Designing a minibinder against a DUF3108 domain-containing protein

The target was a DUF3108 domain-containing protein from Paracoccaceae.

Target sequence: MGRLRIMVLTLLLAAPASAGTDEAVFDLMLRGMRAGTLSFSAEEQDGRYAVNGRLESGGLVGMFKTTRYDVAARGSIQGRTPAAATYSERAARGDDRRETILTWTNGVPAVERSVPQRKRRSYDIEAQEQRGTVDPLSALYAALRDTAPGEECRLSLDIFDGRRLTRVALGEPTPSETGVTCKGEFRRVAGYSKEDLAEKSRFPFVVSFAPTDEGRMRAVRVTADTIYGQATLRRR

Starting binder sequence: DLLMELLGTLEKATAKAKAPKVKAVGQELLKPVRALMKKTDLSDPAGKHMVEEAIAIAILNPDMYDQAGFD

The structures and binding effects described here, however plausible, were all computed and not measured.

The first candidate carried F70E. In the starting design, our initial baseline, the binder's Phe70 sat in a terminal loop against target Ala91, Arg93, Asp96, Arg97 and Arg98. Incorporating F70E was predicted not to alter affinity, and the baseline stayed. Glu70 gave up that patch for a salt bridge with target Arg164, while binder Pro62 picked up target Arg93. The new contacts may have roughly repaid the lost aromatic packing.

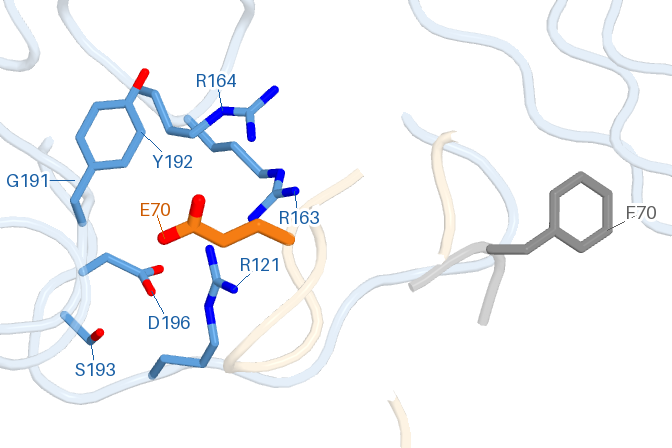
F70E near target Arg163 and Arg164, with the old binder laid onto the new pose, the old side chain gray, the new one orange and target residues blue. Here and below, any dashes link polar atoms that lie close in one sampled model; the text follows the consensus of the predictions, so the two can differ.

Next came I57N+A68Y, both in the binder's third helix. Ile57 had packed against target Ala35 and Phe64, while Ala68 only grazed target Arg163. I57N+A68Y in the binder was expected to leave affinity intact, and neither mutation was kept. In a shifted pose, Asn57 lay against target Gly58 and Leu60 and hydrogen-bonded to the Gly58 backbone, whereas Tyr68 found no lasting partner. Gains and losses elsewhere may have cancelled, and the two mutations could not be judged separately.

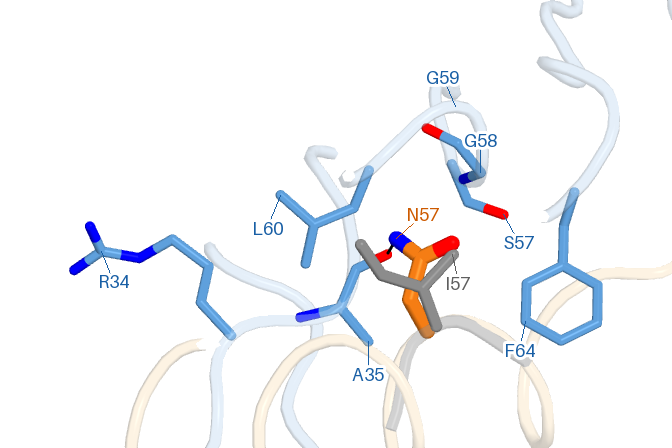
I57N among target Ala35, Gly58, Leu60 and Phe64.

T9I+I57S paired mutations in the first and third helices. The binder's Thr9 had rested on target Tyr228, and Ile57 on target Ala35 and Phe64. Under T9I+I57S, predicted affinity moved upward, and this became the baseline. Ile9 stayed on Tyr228, and the binder's Ser57 kept Ala35 while making a backbone hydrogen bond to the target's own Ser57. The pose shifted: binder Asn61 and Asp63 hydrogen-bonded to target Thr67, and Pro62 reached target Tyr69, though Phe70 lost part of its patch. Isoleucine offers an aromatic ring more nonpolar surface, and a small serine may have let the third helix settle closer, but neither earned the credit alone.

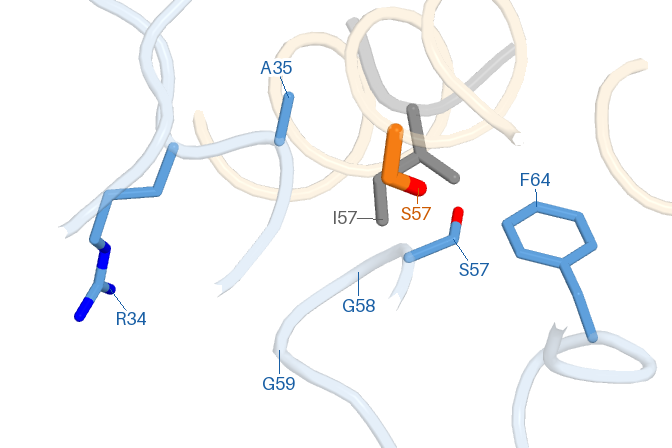
I57S with target Ala35, Ser57, Gly58 and Phe64.

The following candidate, E53D+L60S, altered the third helix. Binder Glu53 had packed on target Met33 and Arg34, forming a salt bridge with the latter, and binder Leu60 had nestled against target Leu28, Leu30 and Ala35. Against the target, the E53D+L60S variant was predicted to perform far worse than the baseline and was discarded. The complex could not be modelled reliably, so there were no new contacts to read. Putting a small polar serine on a hydrophobic patch was a plausible cause, though this pair could not separate that from shortening the acid.

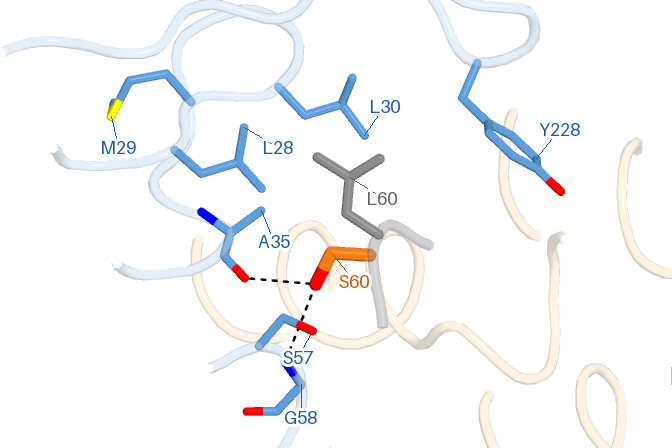
L60S with target Leu28, Leu30 and Ala35.

E5D shortened a first-helix glutamate that had formed a salt bridge with target Arg31. Incorporating E5D left computed affinity about the same, so Glu5 remained. Aspartate made the same bridge, perhaps because a long, flexible arginine can accommodate a partner one carbon shorter.

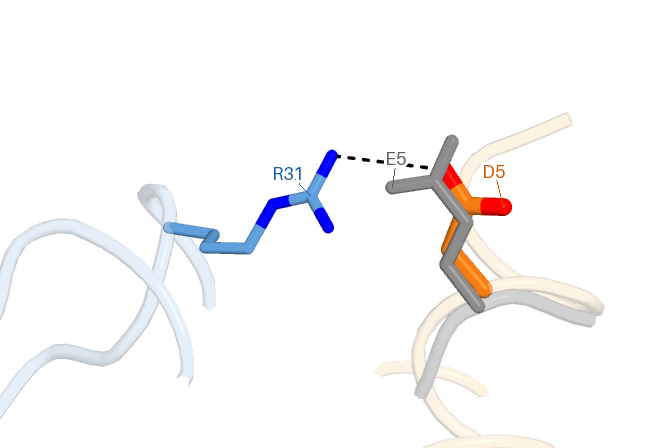
E5D beside target Arg31.

D63H replaced a third-helix aspartate that had hydrogen-bonded to target Thr67 and lain against target Arg93 in a salt bridge. D63H in the binder was expected to lower affinity and was rejected. His63 scarcely reached either partner, and the backbone hydrogen bond between the two Ser57 residues disappeared, although binder Asp66 and Phe70 gained contacts. The bulkier, largely neutral ring probably could not reproduce the compact polar contacts of aspartate in this pose.

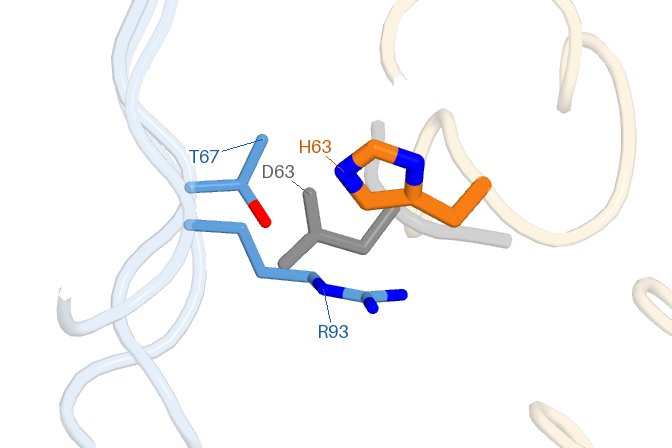
D63H with target Thr67 and Arg93.

P32A fell in the binder's second helix, where Pro32 had packed against target Phe64. Under P32A, modelled affinity moved upward, and the mutation joined the baseline. Ala32 still touched Phe64, and salt bridges appeared between binder Glu28 and target Lys65, and between binder Asp63 and target Arg98. Proline lacks the amide hydrogen used in helical hydrogen bonding, so alanine may have given a more regular helix that placed its neighbors better.

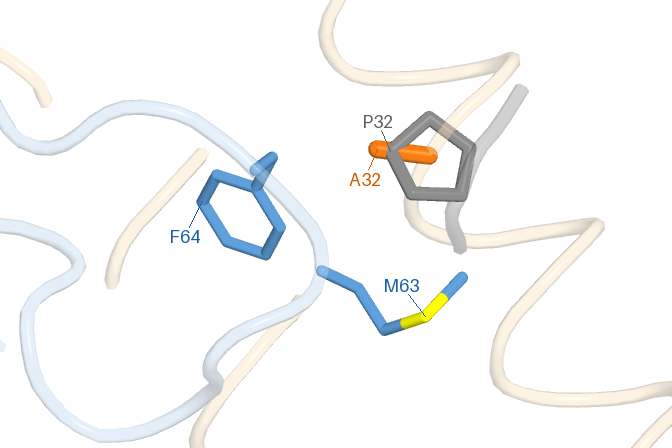
P32A next to target Met63 and Phe64.

P62H replaced a third-helix proline that had lain against target Leu55, Thr67 and Tyr69. Against the target, the P62H variant was predicted to perform far better than the baseline and took its place. Yet His62 made no persistent target contact. The pose shifted, bringing binder Leu6 onto target Arg31, Ala32 onto target Met63 and Leu36 onto target Leu60. Meanwhile, binder Ala32 and Ala54 left target Phe64, and the Glu28 bridge to target Lys65 broke. The histidine's contacts did not explain the gain; removing proline may have freed the backbone to adopt a better fit.

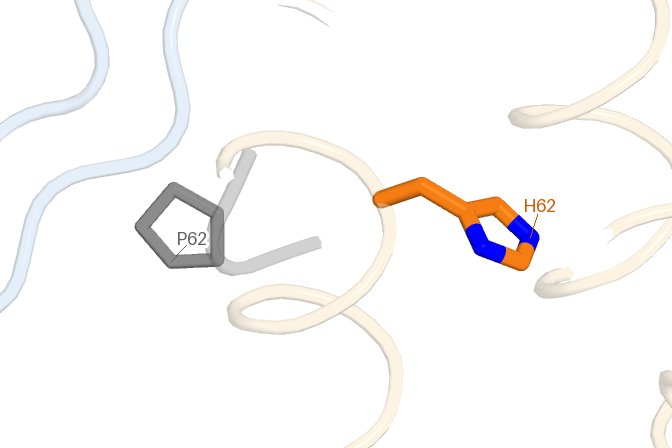
P62H, with the old binder laid onto the new pose and no target residue near enough to be drawn.

M50K put a charge in the third helix, where binder Met50 had touched target Leu60. Incorporating M50K made no real difference to predicted affinity, and methionine stayed. Lys50 packed on the same leucine, presumably using its hydrocarbon stem while its charged tip remained in water.

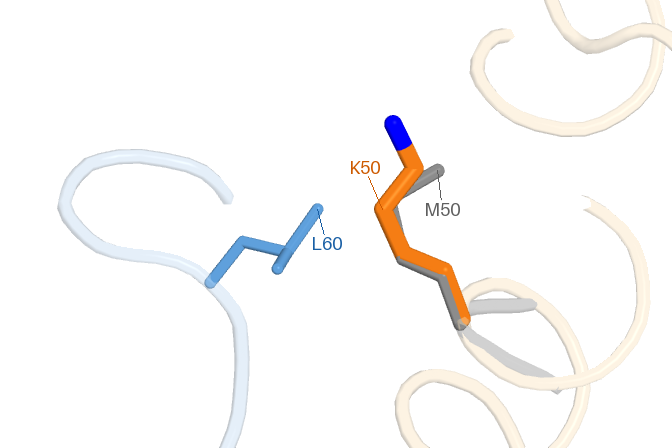
M50K beside target Leu60.

K16M removed a first-helix charge that had paired with target Glu199. K16M in the binder was expected to leave affinity intact, and the baseline was unchanged. Met16 had no stable partner, and binder Gln67 lost a backbone hydrogen bond to target Arg164. The salt bridge was probably worth little, as is common where water competes for both charges.

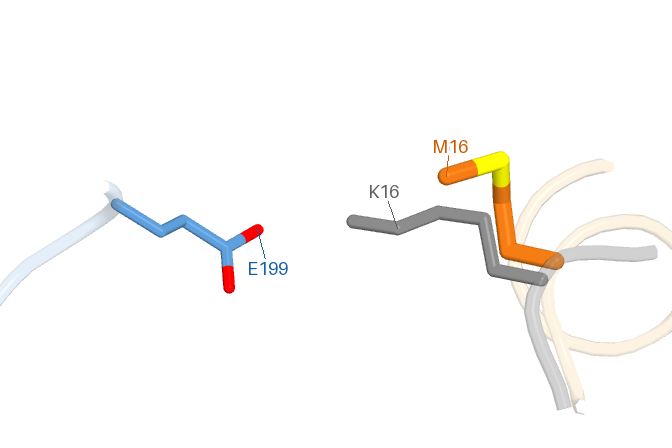
K16M and target Glu199.

E28R reversed a charge in the second helix, where binder Glu28 by now formed a salt bridge with target Arg93. Under E28R, computed affinity did not move appreciably, and glutamate was retained. Arg28 sat close to the like charge of Arg93. The contacts did not explain this tolerance, though flexible side chains and screening by solvent could have softened the repulsion.

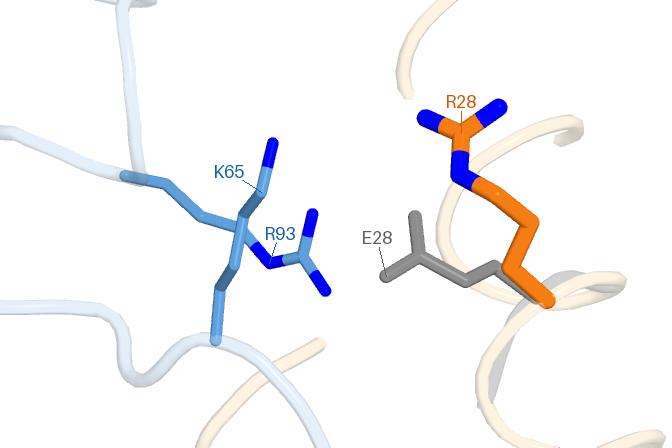
E28R with target Lys65 and Arg93.

Y65F removed a hydroxyl from the third helix. Binder Tyr65 had packed on target Arg93 and Asp96 and hydrogen-bonded to the latter. Against the target, the Y65F variant was predicted to perform on par with the baseline and was not adopted. Phe65 kept both packing contacts, and binder Asp71 gained a hydrogen bond to the backbone of target Lys119. The ring likely mattered more than its hydroxyl, unless the new bond masked a loss.

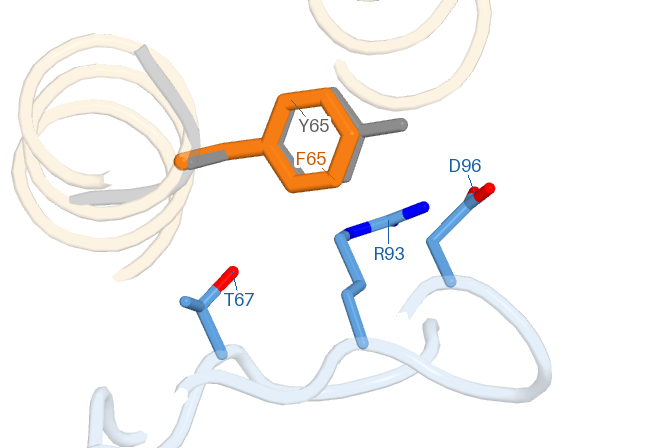
Y65F with target Thr67, Arg93 and Asp96.

A54M enlarged a third-helix alanine that had touched target Met63. Incorporating A54M did not alter modelled affinity, so alanine stayed. Met54 spread across target Gly59, Leu60, Met63 and Phe64, but binder Leu36 lost its contact with target Leu60. The methionine seemed to take over surface from a neighbor, with little net benefit.

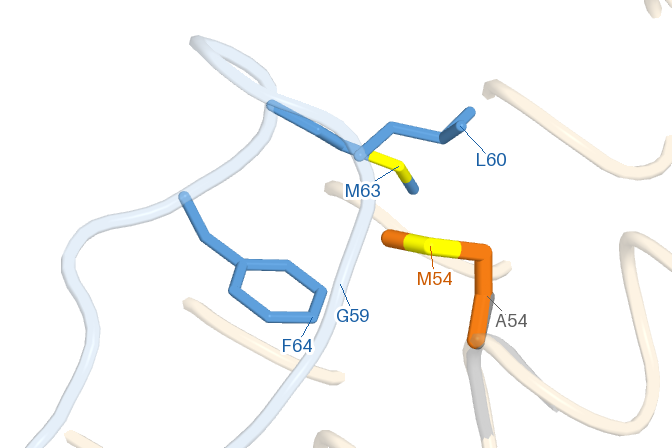
A54M against target Gly59, Leu60, Met63 and Phe64.

E53D was then tried alone. In this baseline, binder Glu53 packed only on target Met33. E53D in the binder was expected to leave affinity intact and was not carried forward. Asp53 hydrogen-bonded to the backbone of target Arg34, and binder Ala56 gained a contact with target Ala35. This tolerance pointed to L60S as the likelier cause of the earlier large loss, with the caveat that the pose had since changed.

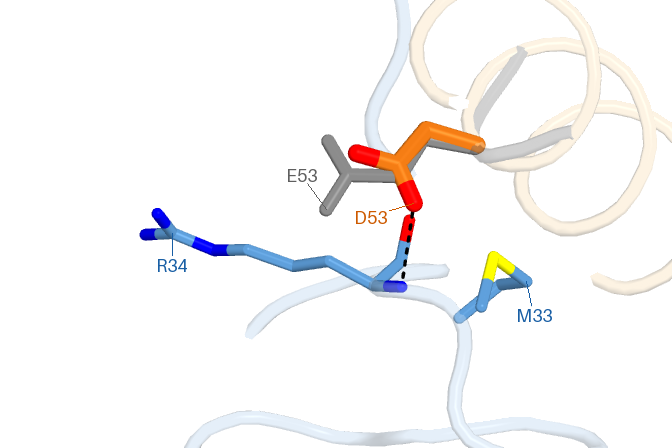
E53D with target Met33 and Arg34.

D63N neutralized the binder's Asp63, which now packed against target Tyr228 and hydrogen-bonded to it. Under D63N, predicted affinity held steady, and aspartate remained. Asn63 preserved both interactions, suggesting that a compact hydrogen-bonding group sufficed without the charge. That also fitted the poorer prediction for the bulkier histidine, although it had faced different partners.

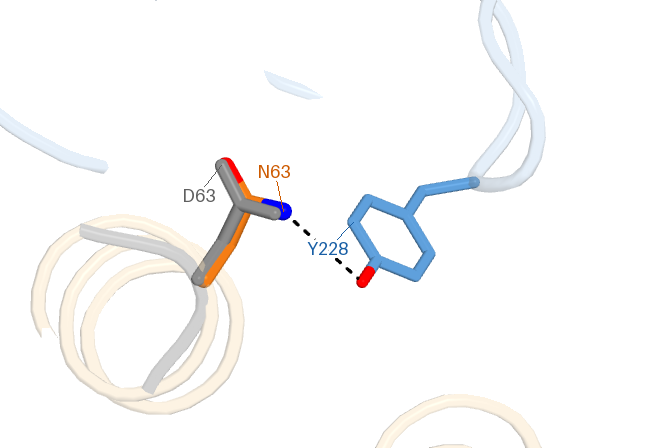
D63N beside target Tyr228.

The best design overall carried T9I+P32A+I57S+P62H. It was predicted to bind far better than the start, with a confidently modelled interface.

Final binder sequence: DLLMELLGILEKATAKAKAPKVKAVGQELLKAVRALMKKTDLSDPAGKHMVEEAIASAILNHDMYDQAGFD

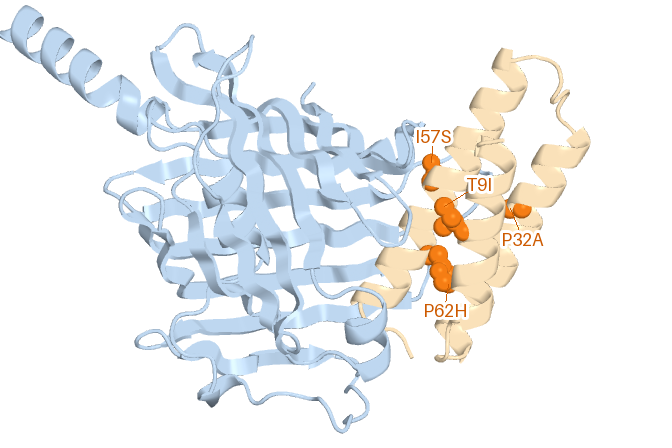
The whole final complex, with the target pale blue, the binder pale orange and the side chains that differ from the start as orange spheres.

The predictions favored a binder whose third helix covered the target's hydrophobic patch. Binder Leu60 lay on target Leu28 and Ala35, and Ile59, never mutated, on target Leu30 and Tyr228. Isoleucine at binder position 9, also on Tyr228, and a small serine at 57 were favored as a pair. Binder Leu29, Ala32, Leu36 and Ala58 supplied nonpolar surface for the target loop bearing Leu60, Met63 and Phe64. Farther along, binder Asn61 hydrogen-bonded to target Lys65, Thr67 and Arg93, and Met64 packed around target Leu55 and Tyr69, though neither was tested by mutation.

The models also favored a compact hydrogen-bonding residue at binder position 63, and accepted either aromatic ring tried at 65 and either acid at 5 and 53. They were largely indifferent to the charge changes at 16, 28, 50 and 70, and to extra bulk at 54. What they argued against was histidine at 63, probably a small polar residue at 60, and proline at 32 or 62, where alanine and histidine respectively gave better predicted binding.